The target is a TNase-like domain-containing protein from Poribacteria bacterium.

Target sequence: MQTHVVTRVIDGDTLEVSPEISRRAALQTPMERLIGAPLPAETPTEQLSRPPMFHKIRLKNIDAPEIGTPQSEKAIHYLKQLLEGKRVTFKPAGISYDRVVADVWRYPDHVFVNAIMVYSGHAKWSHPPR

Starting binder: NEEYEDYYSDDEQEAIREAFKVARRTKSPAVEHLLVLARGPPPEGFKPDEKEEGKEKKELIKSIKELLKNKDLSKKERKALEKVLKILEQ

A model of the two together, with the target as the first chain:
């Protein structure tokens, strides 16, 4: 189980992490994670053309308050208290621009970060109850 | 797509949200203990430690009962904390 340290909270739904996430890890299937399968070997093209690494995770299915509002500042502060310097695991659900979209759990207590942002009142589910 | 709805109804989520607000306002240790309610579905292949989860639930129950001794809680705040206790003690 790969963990990453949260190095910075960018906003109420976006984290910076280290070590960076490879494209293959960002796209790993649920079955591959379950059985602990190694990541697929890089193709010859990938070996010659290094794909970008990802150091940002976007919390799936939640909407944080708009940047520049007091509510956004409170959400950022709370997420920093929850995660800065802490380890997380994640379940990838895709890539959006430079971010891995994911469900995120704090390690080792497995607090479900996406849900706690909503339950604590600092975010809303972005669609009907999911 | 009912993964999160299987844990709490809308009324229960509202009570949980209000319990967080009360815990924050009163600077109660419940603010940390309430995190146990956000243990949604773990990554595939991971099994939670049921003994540790039971211990964490007992700590939360204790902290909420301590909060309920606060004479300055509003009726809404008290109802929310009592509803969270019902969730935990089922």
């Amino acid at each position: 189980m790969q963990t990453h340290v949260v190095t910075r909270v960018i906003d109420g739904d976006t984290l910076e992490v280290s070590p960076e996430i490879s494209r293959r890890a960002a796209l790993q299937t649920p079955m591959e994670r379950l059985i602990g399968a190694p990541l697929p070997a890089e193709t010859p093209t990938e070996q010659l053309s290094r794909p970008p690494m990802f150091h940002k995770i976007r919390l799936k299915n939640i909407d944080a308050p708009e940047i520049g509002t007091p509510q956004s500042e409170k959400a950022i502060h709370y997420l920093k208290q929850l995660l800065e310097g802490k380890r997380v695991t994640f379940k990838p659900a895709g890539i959006s621009y430079d971010r891995v979209v994911a469900d995120v759990w704090r390690y080792p207590d497995h607090v479900f970060v996406n849900a706690i942002m909503v339950y604590s009142g600092h975010a809303k589910w972005s669609h009907p109850p999911r | 797509n009912e993964e999160y709805e299987d844990y709490y109804s809308d009324d229960e989520q509202e009570a949980i949200r209000e319990a967080f607000k009360v815990a924050r306002r009163t600077k109660s240790p419940a603010v940390e203990h309430l995190l146990v309610l956000a243990r949604g579905p773990p990554p595939e292949g991971f099994k939670p430690d049921e003994k540790e989860e039971g211990k964490e639930k007992k700590e939360l129950i204790k902290s909420i009962k301590e909060l309920l001794k606060n004479k300055d809680l509003s009726k809404k705040e008290r109802k929310a904390l009592e509803k969270v206790l019902k969730i935990l003690e089922q």

All structures and binding changes here were predicted by computer, not measured in the lab.

The first mutant had isoleucine in place of both Arg24 and Phe46 of the binder. Arg24, on helix 1, hydrogen-bonded to the backbone of target Ser120, while Phe46, in a loop, lay against target His110. Here was the call: predicted binding was far down. No reliable complex emerged. Isoleucine's side chain cannot donate that hydrogen bond, though either change could have been responsible.

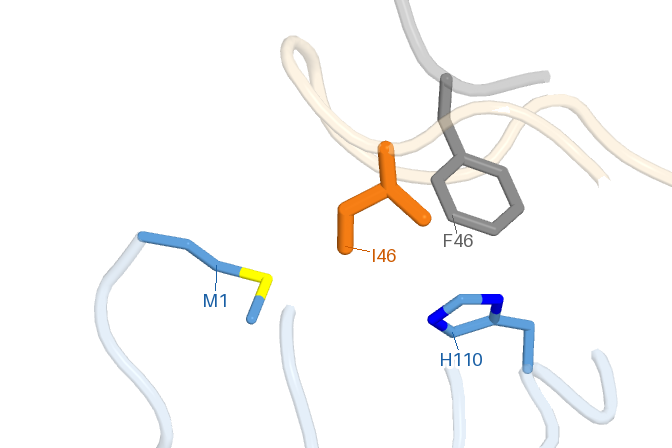
Isoleucine in place of Phe46 near target Met1 and His110, with the old side chain gray, the new one orange and target residues blue. Throughout, dashed lines are the polar contacts of just the one model drawn; some don't hold up in repeat predictions, and the text doesn't count them.

Next came methionine in place of Phe46, the His110 contact, and alanine in place of Gly54, on helix 3 with no lasting target contact. This mutant was predicted to bind better, and both changes were kept. Met46 held on to His110 and also reached target Met1, Thr89 and Tyr107. A flexible chain may fit there better than a rigid ring, although Ala54 could have helped by stabilizing its helix.

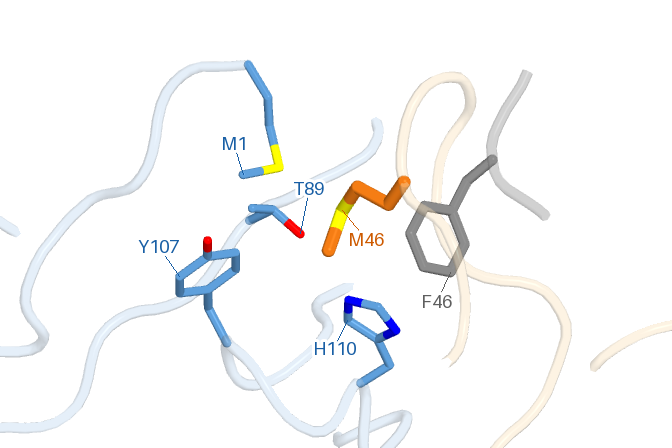
Methionine in place of Phe46, with target Met1, Thr89, Tyr107 and His110.

Glutamate in place of Ala38 was paired with histidine in place of Arg39. Ala38, on helix 2, sat against target Ile116 and Tyr119 and shared a backbone hydrogen bond with Phe112. Arg39, in the following loop, bonded to the backbone of target Asp109 and touched Val111. The mutant came out far behind the running best in the prediction, with no dependable docking. Glutamate probably forced charge into a snug hydrophobic spot, and histidine may have been too short to replace arginine.

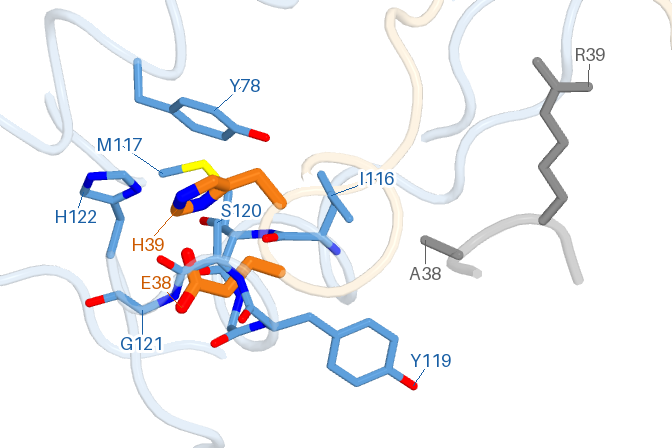
Glutamate in place of Ala38 and histidine in place of Arg39, overlaid on the earlier pose with target Ile116, Tyr119 and Ser120.

Another mutant carried methionine in place of Arg24, the Ser120 partner, and glutamine in place of Leu37, which only grazed target Tyr119 from helix 2. Of the two designs, the better predicted binder was the running best, by far. The mutant could not be placed with confidence. Methionine has length but no hydrogen-bond donor, and glutamine may also have unsettled helix 2.

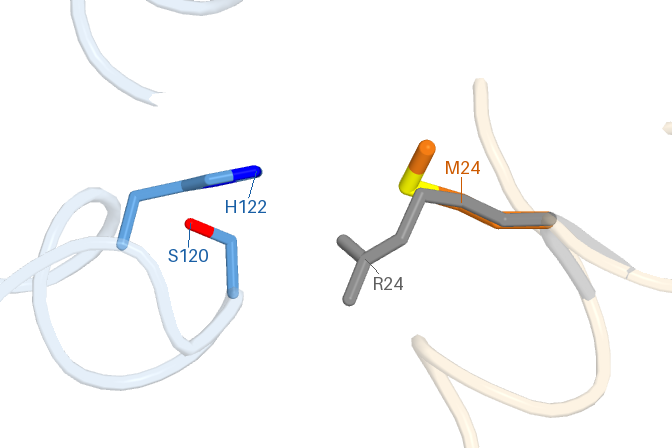
Methionine in place of Arg24, overlaid on the earlier pose with target Ser120 and His122.

Lysine then went in place of both Arg17 and Ile61. Arg17, on helix 1, rested on target Gly121, whereas Ile61, on helix 3, had no stable target contact. The computed call was that binding went up, so this became the running best. Lys17 still rested on Gly121 and Lys61 stayed off the interface, leaving the gain unexplained by contacts.

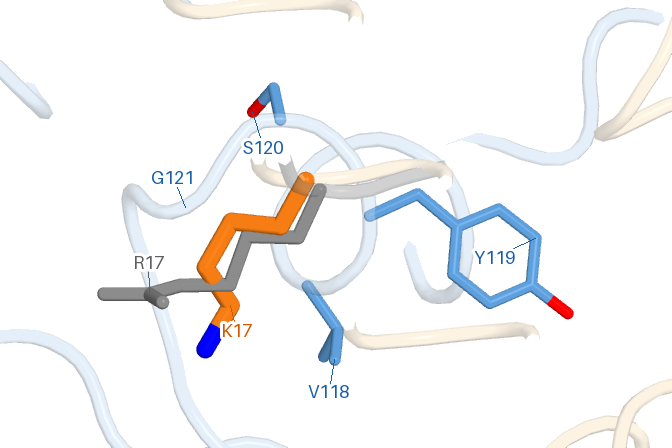
Lysine in place of Arg17, with target Val118, Tyr119, Ser120 and Gly121.

Glutamate in place of Arg39 came with isoleucine in place of Glu44. Arg39 had bonded to target Asp109, and Glu44, also in a loop, leaned on target Arg33 and Leu34. This pair was expected to bind much worse, and its position on the target was uncertain. Glutamate would lose the hydrogen bond and bring negative charge near an aspartate, though Ile44 may have contributed.

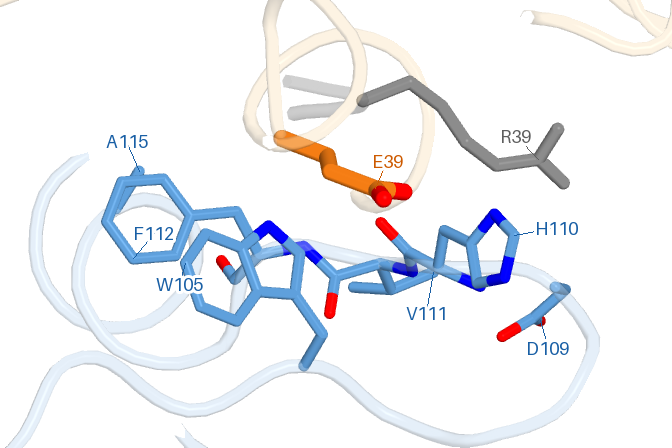
Glutamate in place of Arg39, overlaid on the earlier pose with target Asp109, His110 and Val111.

The next mutant had serine in place of Glu3, a loop residue without a regular target partner, and tryptophan in place of Leu37, at the edge of target Tyr119. In the model it finished far behind the running best, without a trustworthy pose. The old contacts explain little, but a bulky ring beside Ala38 might have distorted the binder.

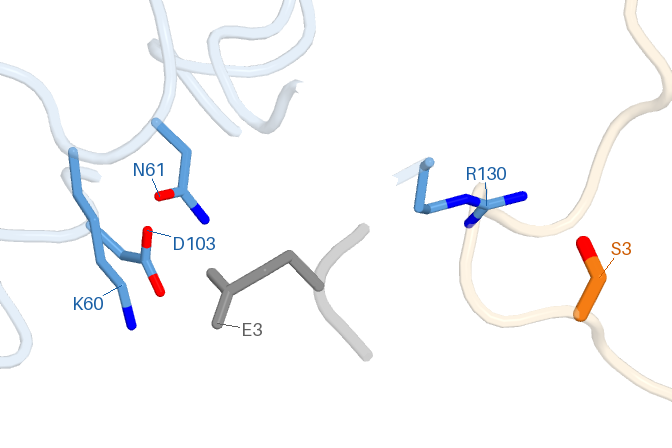
Serine in place of Glu3, overlaid on the earlier pose with target Lys60, Asn61, Asp103 and Arg130.

Tyrosine in place of Arg24 was tried with proline in place of Met46. The old residues held target Ser120 and the Met1, Tyr107 and His110 patch, respectively. Between the two designs, the prediction strongly favored the running best. No convincing complex formed. Tyrosine probably could not reproduce arginine's bonding geometry, while proline would shorten the reach at 46 and constrain the loop.

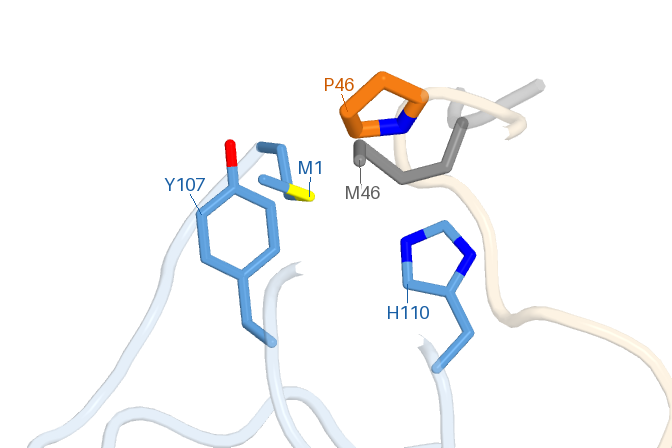
Proline in place of Met46, with target Met1, Tyr107 and His110.

Near the binder's N-terminus, tyrosine went in place of Glu3, which had no consistent contact, and isoleucine in place of Tyr4, which touched target Phe112. The call on predicted binding was flat, and the running best stayed. Tyr3 reached target Asn61 and Trp125, and Ile4 kept Phe112. Elsewhere, binder Lys17 and Pro41 gained contacts while Arg39 and Pro42 lost some, so the shifts may have cancelled.

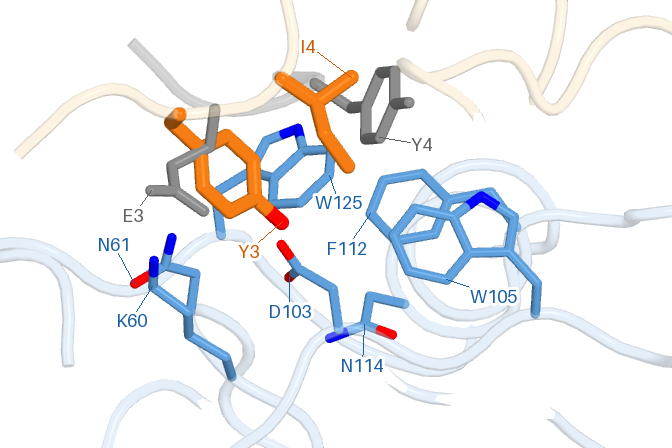
Tyrosine in place of Glu3 and isoleucine in place of Tyr4, with target Asn61, Phe112 and Trp125.

Arginine in place of Leu35 was combined with phenylalanine in place of Met46. Leu35, on helix 2, nestled against target Leu82 and Ile116, and Met46 covered Met1, Tyr107 and His110. The mutant was predicted to bind far worse. Arg35 lost Leu82 and sat near target Arg106, and Phe46 retained only His110. Charge repulsion on a hydrophobic patch was a likely cost, alongside the thinner packing at 46.

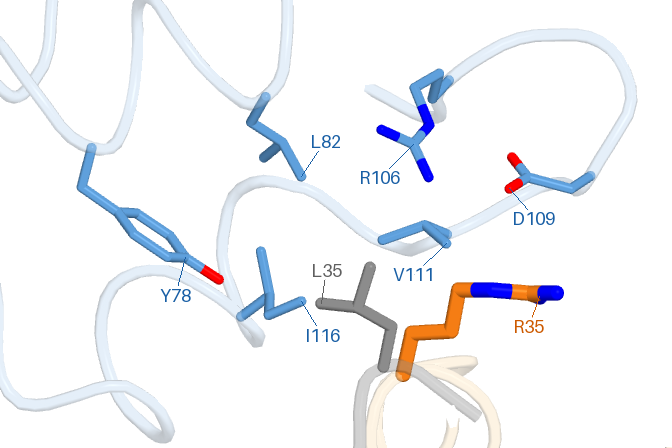
Arginine in place of Leu35, with target Leu82, Arg106 and Ile116.

A more conservative mutant had lysine in place of Arg24, which bonded to target Ser120, and valine in place of Leu37, which brushed Tyr119. Its modelled binding fell behind the running best. Val37 still brushed Tyr119, but Lys24 made no lasting contact. Positive charge alone apparently could not replace arginine's longer, forked donor group, although valine is also a poorer helix former than leucine.

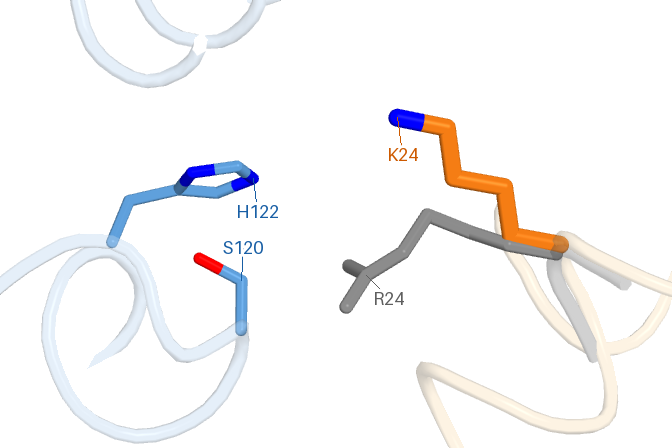
Lysine in place of Arg24, with target Ser120 and His122.

Then came proline in place of Glu2, in the N-terminal loop, and glutamate in place of Val31, on helix 2. Neither old residue held on to the target. Of the two designs, the better predicted binder was the mutant, and both changes were carried forward. Pro2 stayed off the target and Glu31 just grazed target Tyr78. Those contacts hardly explain the gain, which may have come indirectly, perhaps from a stiffer N-terminus.

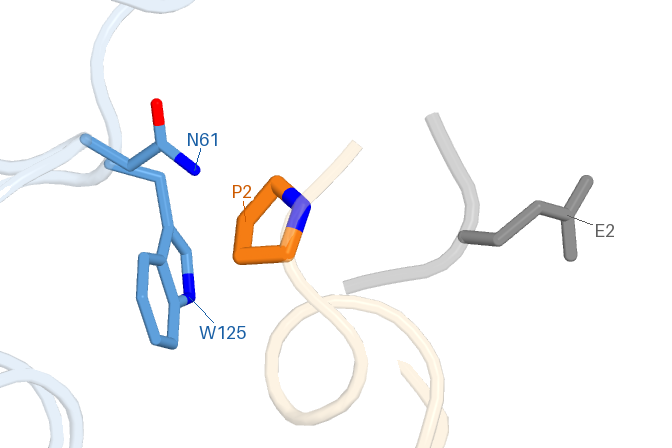
Proline in place of Glu2, with the old binder overlaid on the new pose near target Asn61 and Trp125.

Tryptophan in place of Tyr4 accompanied isoleucine in place of Arg39. By now Tyr4 touched target Phe112, Ala115 and Trp125, and its backbone bonded to Tyr119, while Arg39 still held Asp109. The call was a steep drop in predicted binding. Trp4 kept only Phe112, and Ile39 lost its hold on the target. The larger ring may have fitted poorly, and isoleucine could not supply arginine's hydrogen bond.

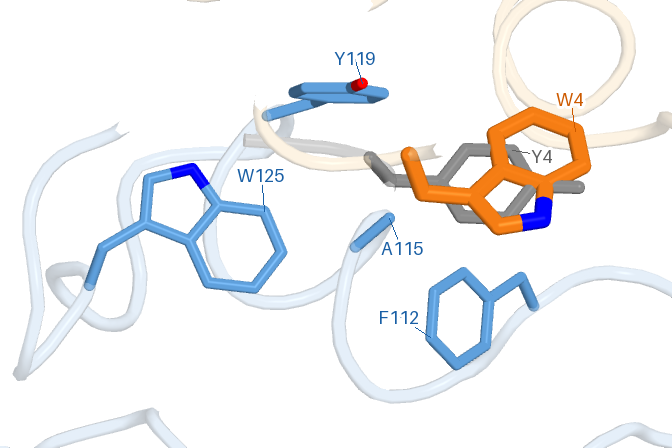
Tryptophan in place of Tyr4, with target Phe112, Ala115, Tyr119 and Trp125.

Alanine went in place of both Pro2, which had no steady partner, and Glu44, which lay on target Arg33 and Leu34. This mutant was expected to bind about the same and was not adopted. Ala2 stayed clear and Ala44 kept the same neighbors, suggesting that neither the proline ring nor the charge at 44 was essential.

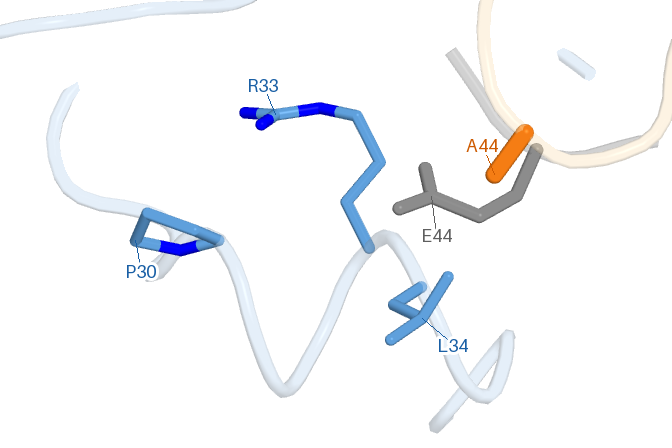
Alanine in place of Glu44, with target Pro30, Arg33 and Leu34.

Arginine in place of Glu5 was paired with valine in place of Ala38. Glu5, in the N-terminal loop, touched target Trp125 and hydrogen-bonded to His127, while Ala38 sat against Phe112, Ile116 and Tyr119. The prediction put this mutant behind the running best. Arg5 let go of the target, whereas Val38 kept alanine's contacts and added Ala115. Binder Tyr4 and Tyr8 lost interactions with Tyr119, and Gln13 its bond to Trp125. Either the charge reversal or valine's bulk could have displaced that region.

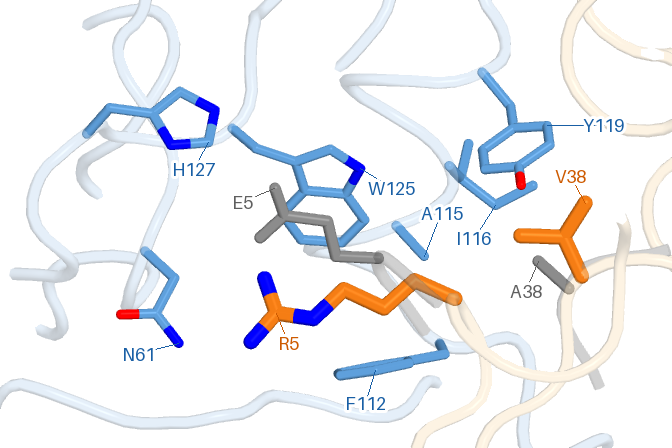
Arginine in place of Glu5 and valine in place of Ala38, with target Phe112, Tyr119, Trp125 and His127.

Isoleucine went in place of both Leu35, then touching target Leu82, Val111 and Ile116, and Glu44, against Arg33 and Leu34. Of the two designs, the running best was the better predicted binder. Ile35 lost Val111, Ile44 merely skimmed Leu34, and binder Tyr4 loosened from Tyr119 and Trp125. Branching close to the backbone may have suited either position poorly.

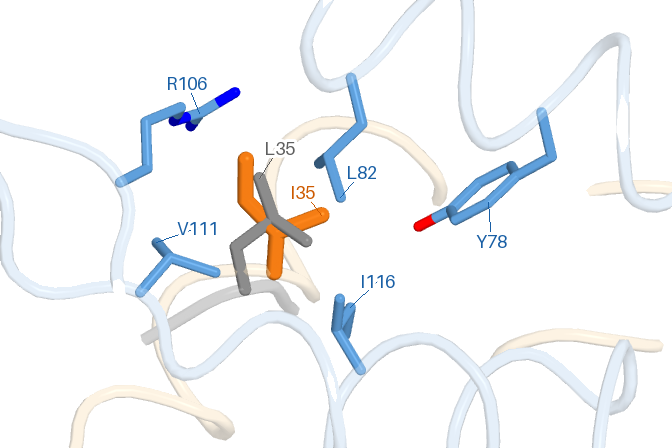
Isoleucine in place of Leu35, with target Leu82, Val111 and Ile116.

The overall best design carried Pro2, Lys17, Glu31, Met46, Ala54 and Lys61. It was predicted to bind far better than the start, with a confidently modelled interface.

Final binder: NPEYEDYYSDDEQEAIKEAFKVARRTKSPAEEHLLVLARGPPPEGMKPDEKEEAKEKKELKKSIKELLKNKDLSKKERKALEKVLKILEQ

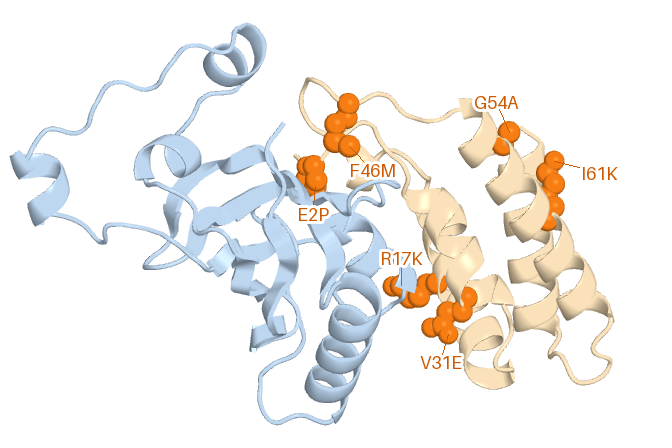
The whole final complex, with the target pale blue, the binder pale orange and side chains that differ from the start as orange spheres.

The predictions favor a binder that covers the target's Ile116 and Tyr119 with hydrophobic side chains: Tyr8, Ile16 and Phe20, plus leucine at 35 and a small alanine at 38. Around these, they favor arginines at 24 and 39 to bond to the backbone of target Ser120 and Asp109, and flexible methionine at 46 against target Met1 and His110. Binder Tyr4, Glu5 and Gln13 hold the region around target Trp125, and Glu32 forms a salt bridge with target Arg106.

Because changes came in pairs, the warnings are inferences. Every mutant replacing Arg24, Leu37 or Arg39 lost predicted binding, so those residues are best retained. The predictions also argue against charge or extra branching at 35 and 38, positive charge at 5, tryptophan at 4 and isoleucine at 44. Positions 2 and 3 looked more forgiving, and alanine was tolerated at 44.